Designing a minibinder against a bacterial glutaredoxin

This site on a bacterial glutaredoxin posed the problem of gripping an exposed, polar surface made largely of loops, where a binder must compete with water for each hydrogen bond.

Target sequence: MIINWAYFRKGCASCQKAQESLGRTDVEIKKEVNARQEPLEAQKTWDLLADSQKILIASGNKIREYTPRPDKKDEILKIVLGRSGTLRAPTLKIGNTFYIGYCNEMYDQLVGKG

Starting binder, 93 residues: GPYVLSVLKMLLKEYADDKEKADFIRNLIEAVKETFPDPEKVTPEEFVLVLEDFDVKLLYRLVKELAKKEDSEDVYALLKVLEKEVKEIEKQN

Backbone model:
């Protein structure tokens, strides 16, 4: 599995669970960003997401799906930005799809049940 | 006061024999030290801003149990902030 872009925050249990899940399969991460050093605020987050074809967002134990249309910008940003107003971690780009946050179902779909 | 780092150190001592919880707490201590210029004076309100929802929920459960064993203003202050945040998270889900 090739991950084009990965965004992890140190001290984040969700990121640890994501990395443990990814470690169960052959994964290559092309680019990894430290979210504590390079936090993405609202505009930079939208610039990142706007060119994707699909955004999958962990909300509790459920997955919400969006297409990044300009008329959905404010709605999308409201759920992908955390308490600090910066992009939630973990975030993965695989092909033209973003996977934002962590839940068991999302990562089971990516790598299979552990 | 109240400050979070003292609570995280109490939690690490409480859960020293639980590898997963101890690793979680150690990672939070490192995050405080790397994120804030004065780690010893980080308040609960500042701290929760840099946590993901999963981390808030897990930390809430651990601090709630610690509060049953420790009579500490720092513990009670962090618990109060975490409880508020968990209620907000659950209201949105």
């Amino acid at each position: 599995m090739i991950i084009n872009w990965a965004y992890f925050r140190k001290g984040c249990a969700s990121c640890q669970k994501a990395q443990e899940s990814l470690g169960r399969t052959d994964v290559e991460i092309k680019k990894e960003v430290n979210a504590r050093q390079e936090p993405l605020e609202a505009q930079k987050t939208w610039d990142l997401l706007a060119d994707s074809q699909k955004i999958l967002i962990a909300s509790g134990n459920k997955i919400r799906e969006y297409t990044p249309r300009p008329d959905k910008k404010d709605e999308i940003l409201k759920i992908v930005l955390g308490r600090s107003g910066t992009l939630r971690a973990p975030t993965l780009k695989i092909g033209n799809t973003f996977y934002i946050g962590y839940c068991n179902e999302m990562y089971d779909q990516l790598v299979g049940k552990g | 006061g109240p400050y979070v780092l003292s609570v995280l150190k109490m939690l690490l001592k409480e859960y020293a024999d639980d590898k997963e919880k101890a690793d979680f707490i150690r990672n939070l201590i490192e995050a405080v030290k790397e994120t804030f210029p004065d780690p010893e004076k980080v308040t609960p309100e500042e701290f929760v801003l840099v946590l993901e929802d999963f981390d808030v929920k897990l930390l809430y459960r651990l601090v709630k149990e610690l509060a049953k064993k420790e009579d500490s203003e720092d513990v009670y202050a962090l618990l109060k902030v975490l409880e508020k945040e968990v209620k907000e998270i659950e209201k949105q889900n």

All structures and outcomes here came from computational prediction, with nothing measured in an assay. Each step changed the working design, the best binder so far, and was compared with it.

The first step changed glutamate 34 to tyrosine in helix 2 and aspartate 55 to methionine in helix 4. Neither had known contacts, because the starting binder could not be placed reliably on the target. The pair was predicted to be harmful and was dropped. Placement stayed uncertain, leaving no contacts to explain the result.

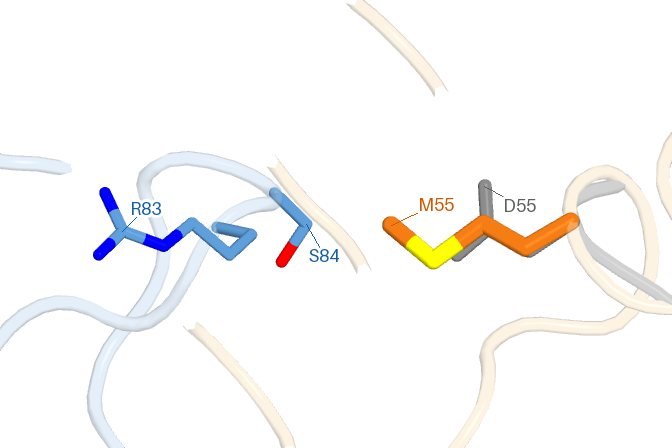
Aspartate 55 to methionine near target Arg83 and Ser84, with the old binder laid onto the new pose, the old side chain gray, the new one orange and target residues blue. In every panel, a dashed line is a polar contact in that particular model; the text follows the consensus of the predictions, so the two can differ.

The second step changed leucine 28 to phenylalanine in helix 2 and valine 56 to alanine in helix 4, also without known partners. Predicted binding was weaker, with the pose still unresolved, so the starting design stayed.

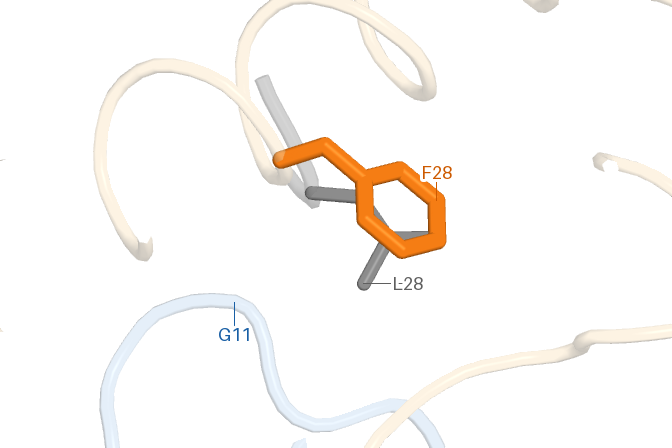
Leucine 28 to phenylalanine, with target Gly11.

Next came glutamate 34 to leucine, valine 50 to tyrosine in helix 3 and phenylalanine 54 to methionine in helix 4, none with established contacts. Predicted affinity increased, and this became the working design. In the now defined pose, Leu34 lay against target Lys10 and Arg36, Tyr50 against target Ser84, and Met54 against target Ser14, Lys17 and Tyr102. Leucine and methionine may suit the hydrocarbon stems of those basic residues, though no single change could be credited.

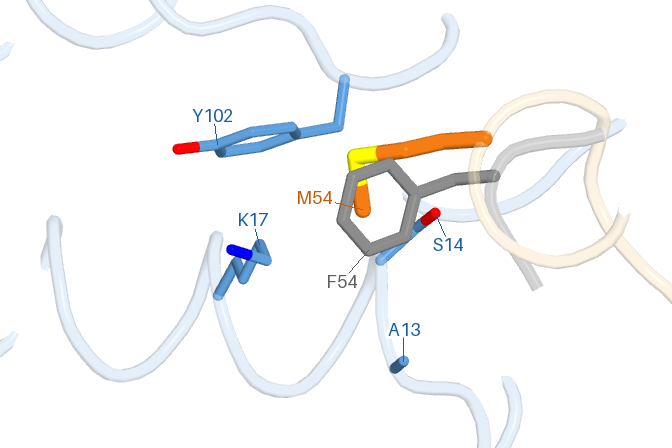
Phenylalanine 54 to methionine, with target Ala13, Ser14, Lys17 and Tyr102.

The fourth step changed asparagine 27 to tyrosine in helix 2 and aspartate 55 to glutamate. Both old residues touched target Ala13, and Asp55 hydrogen-bonded to the backbone and side chain of target Ser14. Predicted affinity decreased, and the pair was discarded. The pose became uncertain, perhaps because the larger side chains did not fit so near the target backbone.

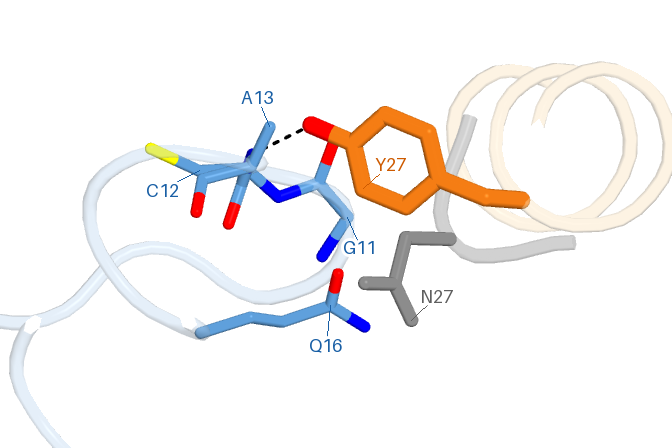
Asparagine 27 to tyrosine, with target Gly11, Cys12, Ala13 and Gln16.

The fifth step combined leucine 34 to isoleucine, tyrosine 50 to methionine and valine 56 to alanine. Leu34 had rested on target Lys10 and Arg36 and Tyr50 on target Ser84, while Val56 grazed target Arg83. The set was predicted to be very damaging and was rejected. No dependable pose remained, possibly because two packing patches were disturbed together.

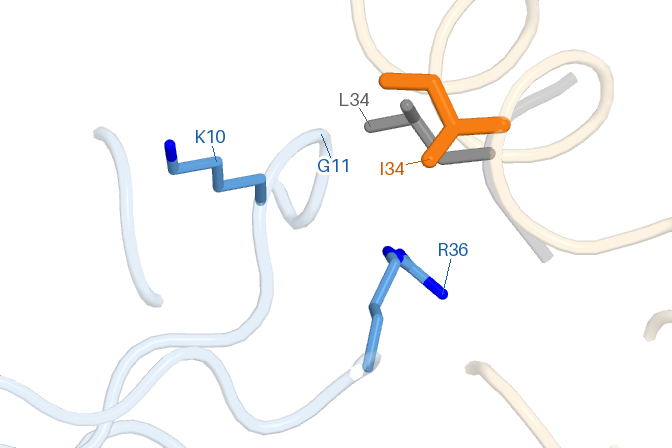
Leucine 34 to isoleucine, laid onto the earlier pose beside target Lys10, Gly11 and Arg36.

The sixth step changed leucine 49 to tyrosine in helix 3 and aspartate 53 to tyrosine in helix 4. Leu49 had touched target Arg83 and shared a backbone hydrogen bond with target Ser84, while Asp53 formed a salt bridge with that arginine. Predicted binding was much weaker, and neither change was kept. The binder's position became doubtful, plausibly through lost charge pairing or added bulk.

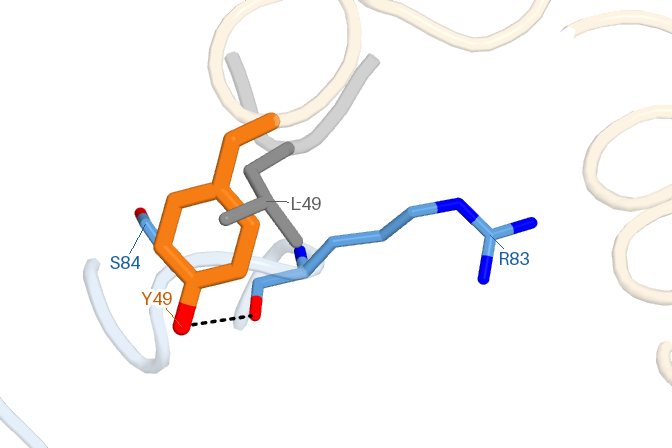
Leucine 49 to tyrosine, with target Arg83 and Ser84.

The seventh step paired leucine 49 to valine, at that same patch, with glutamate 52 to lysine in the adjoining loop. Glu52 had formed a salt bridge with target Arg9, touched target Ser14, Arg88 and Ala89, and hydrogen-bonded to that alanine's backbone. Predicted affinity fell sharply, so the working design stood. The variant had no reliable placement, and repulsion between lysine and the target arginines was a likely contributor.

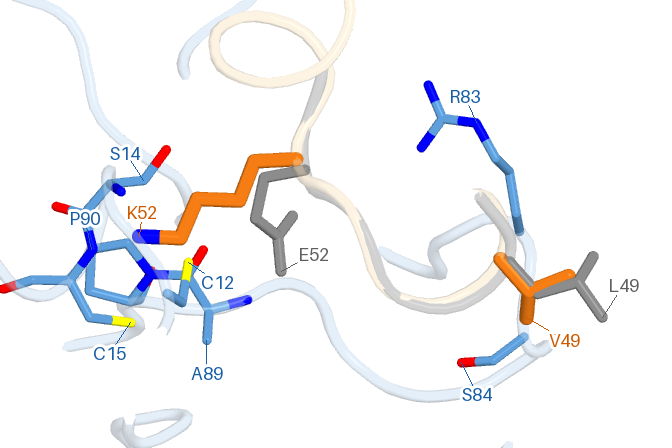
Glutamate 52 to lysine and leucine 49 to valine, laid onto the earlier pose near target Ser14, Arg83, Ser84 and Ala89.

The eighth step changed asparagine 27 to threonine and alanine 31 to glycine in helix 2, where they had touched target Ala13 and Gly11 respectively. Predicted binding was much stronger, and both were carried forward. Thr27 fitted against target Gly11, Cys12 and Ala13 and hydrogen-bonded to target Gln16, while Gly31 only brushed target Gly11. Binder Met54 reached target Gly60, though Glu52 lost target Arg9 and Ala89. The smaller residues may together have seated the helix more snugly.

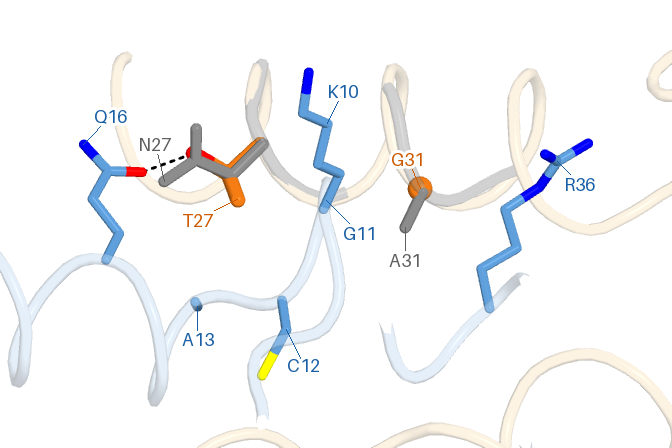
Asparagine 27 to threonine and alanine 31 to glycine, with target Gly11, Cys12, Ala13 and Gln16.

Then came aspartate 23 to methionine, at a helix 2 position without a steady partner, and threonine 27 to alanine, at the patch just described. The pair was predicted to be harmful and was dropped. Met23 only skimmed target Gln16 and Glu20, and Ala27 target Gly11 and Gln16. Losing threonine's packing and hydrogen bond probably outweighed the return of binder Glu52's earlier contacts.

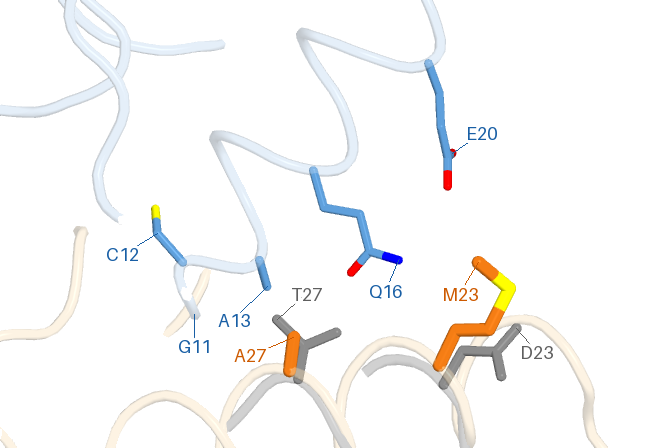
Threonine 27 to alanine and aspartate 23 to methionine, with target Gly11, Gln16 and Glu20.

The tenth step changed aspartate 55 to leucine and valine 56 to glutamate. Asp55 had held target Ala13 and Ser14 and by now formed a salt bridge with target Lys17; Val56 grazed target Arg83. Predicted affinity decreased greatly, and both changes were set aside. The pose was unresolved, perhaps because leucine's side chain cannot supply aspartate's polar bonds.

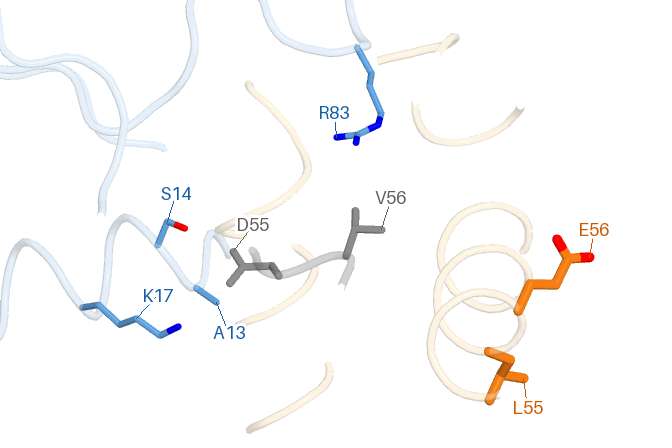
Aspartate 55 to leucine and valine 56 to glutamate, laid onto the earlier pose by target Ala13, Ser14, Lys17 and Arg83.

The eleventh step changed leucine 34 to glutamate, threonine 35 to tyrosine and, in helix 5, glutamate 85 to tyrosine. Leu34 had covered target Lys10 and Arg36, Thr35 brushed the latter, and Glu85 formed a salt bridge with target Arg83. Predicted binding was weaker, and the set was not kept. Glu34 retained only target Lys10, Tyr35 met target Arg36 with packing and a backbone hydrogen bond, and Tyr85 leaned on target Arg83. Losing the leucine or the salt bridge may have cost more than new contacts repaid.

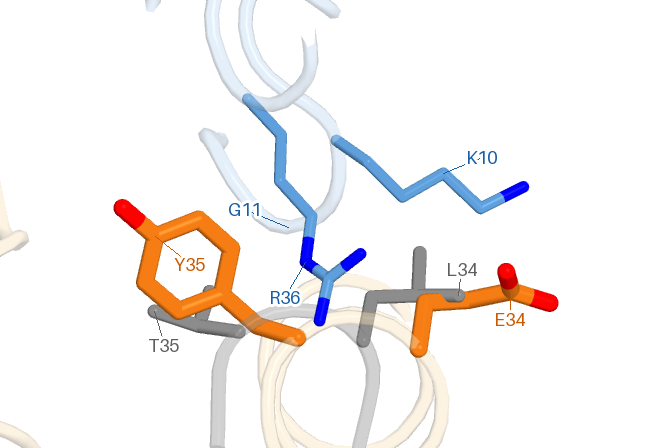
Leucine 34 to glutamate and threonine 35 to tyrosine, with target Lys10, Gly11 and Arg36.

The twelfth step changed leucine 34 to threonine, glutamate 52 to alanine and aspartate 55 to glutamate. Leu34 and Asp55 had the partners given above, while Glu52 touched target Ser14 and paired with target Arg88. These changes were predicted to be highly damaging and were discarded. Thr34 still reached target Lys10 and Arg36, but Ala52 hardly met the target. Glu55 bonded to the backbone of target Ala13 and Ser14, yet missed the serine's side chain and target Lys17. The lost salt bridges probably mattered.

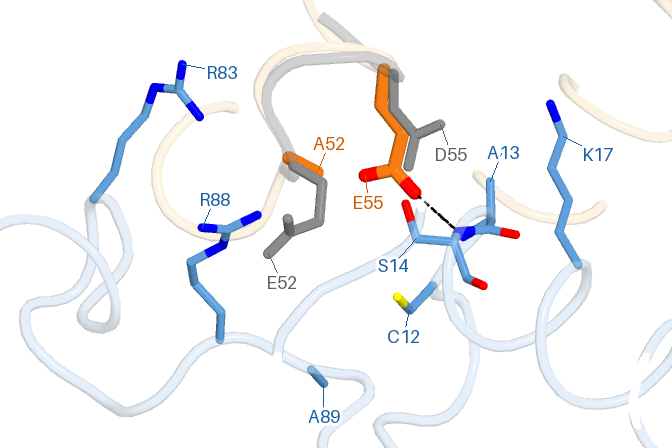
Aspartate 55 to glutamate and glutamate 52 to alanine, with target Ala13, Ser14, Lys17 and Arg88.

The thirteenth step changed leucine 34 to glutamate, again beside target Lys10 and Arg36, and lysine 57 to leucine at a helix 4 position lacking steady contacts. Predicted affinity decreased, leaving the working design unchanged. Glu34 touched both target residues and added a backbone hydrogen bond to the arginine, while Leu57 found no steady partner. The contacts did not explain the decline.

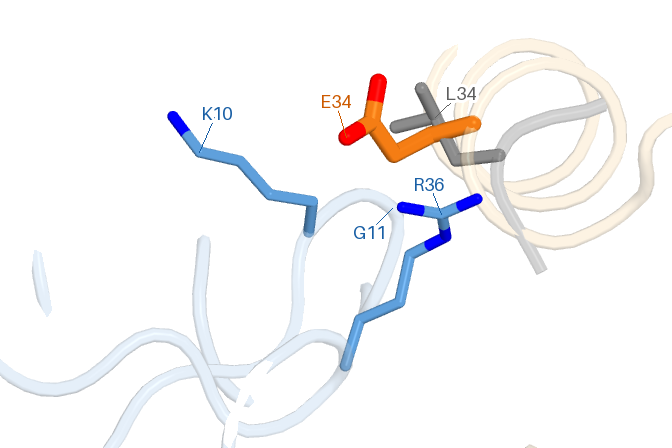
Leucine 34 to glutamate, with target Lys10, Gly11 and Arg36.

The fourteenth step changed glutamate 52 to arginine and the terminal asparagine 93 to leucine. Glu52 had paired with target Arg88, and Asn93 hydrogen-bonded to target Ser59. Predicted binding was far weaker, and the pair was rejected. No trustworthy pose emerged; as with lysine, a positive charge at position 52 may have been repelled.

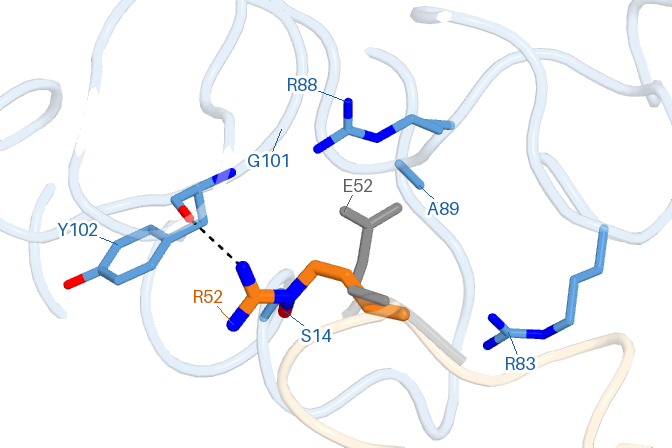
Glutamate 52 to arginine, with target Ser14, Arg83, Arg88 and Ala89.

The fifteenth step changed phenylalanine 24 to isoleucine in helix 2 and leucine 49 to isoleucine. Phe24 had rested on target Ala13, and Leu49 met target Arg83 and Ser84. The pair was predicted to be helpful and joined the working design. Ile24 only brushed target Ala13, while Ile49 kept the backbone bond and shifted its packing to target Ser84. Binder Glu20 gained a salt bridge with target Lys17, and Glu52 switched its bridge from target Arg88 to Arg9. A small repositioning may explain the gain, though neither change was tested alone.

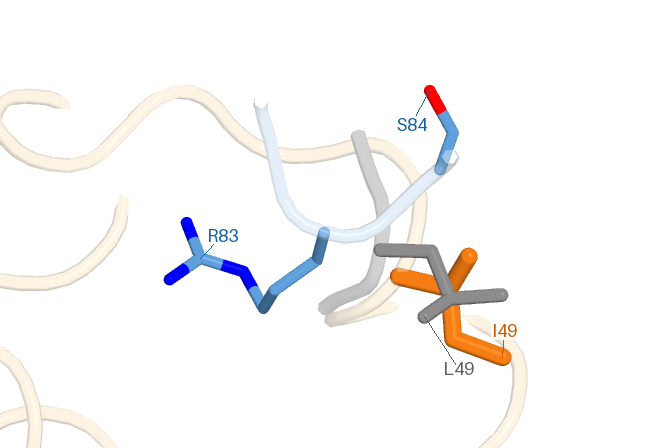
Leucine 49 to isoleucine, with target Arg83 and Ser84.

The sixteenth step changed aspartate 23 to methionine and threonine 35 to aspartate. Asp23 had grazed target Gln16, and Thr35 hydrogen-bonded to target Arg36. Predicted affinity dropped steeply, and neither was kept. Although aspartate might seem suited to arginine, the pose became uncertain and the cause remained unclear.

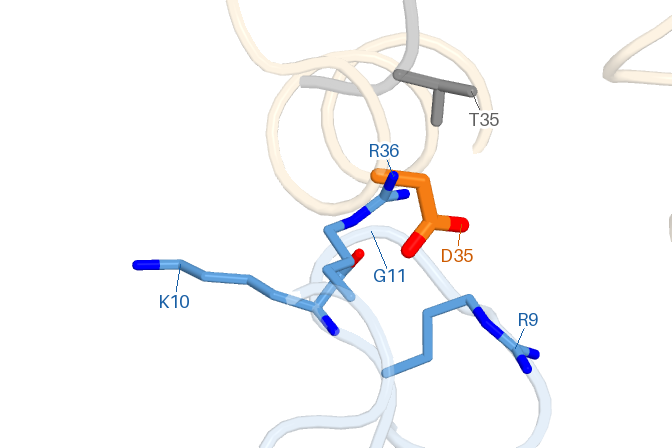
Threonine 35 to aspartate, laid onto the earlier pose near target Arg9, Lys10 and Arg36.

The best design combined the third, eighth and fifteenth steps, with a confidently modelled interface and much stronger predicted binding than the start.

Final sequence: GPYVLSVLKMLLKEYADDKEKADIIRTLIEGVKLTFPDPEKVTPEEFVIYLEDMDVKLLYRLVKELAKKEDSEDVYALLKVLEKEVKEIEKQN

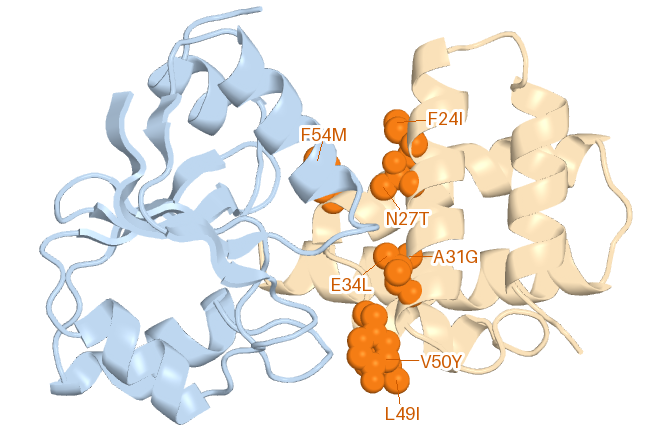
The whole final complex, with the target pale blue, the binder pale orange and side chains that differ from the start as orange spheres.

Overall, the predictions favored acidic binder residues facing the target's basic ones: Glu52 by target Arg9 and Arg88, Asp53 and Glu85 by target Arg83, and Glu20 by target Lys17. They favored short hydrogen-bonding side chains near target residues 11 to 16, namely Thr27 and Asp55, with Gly31 alongside. Packing came from Leu34 on target Lys10 and Arg36, Ile49 and Tyr50 on target Ser84, and Met54 on target Ser14, Lys17 and Tyr102, while Thr35 hydrogen-bonded to target Arg36. They disfavored binders with a positive charge or alanine at 52, a longer or nonpolar side chain at 55, glutamate at 34, or tyrosine at 27, 49 or 53, although each of these was tested only alongside other changes.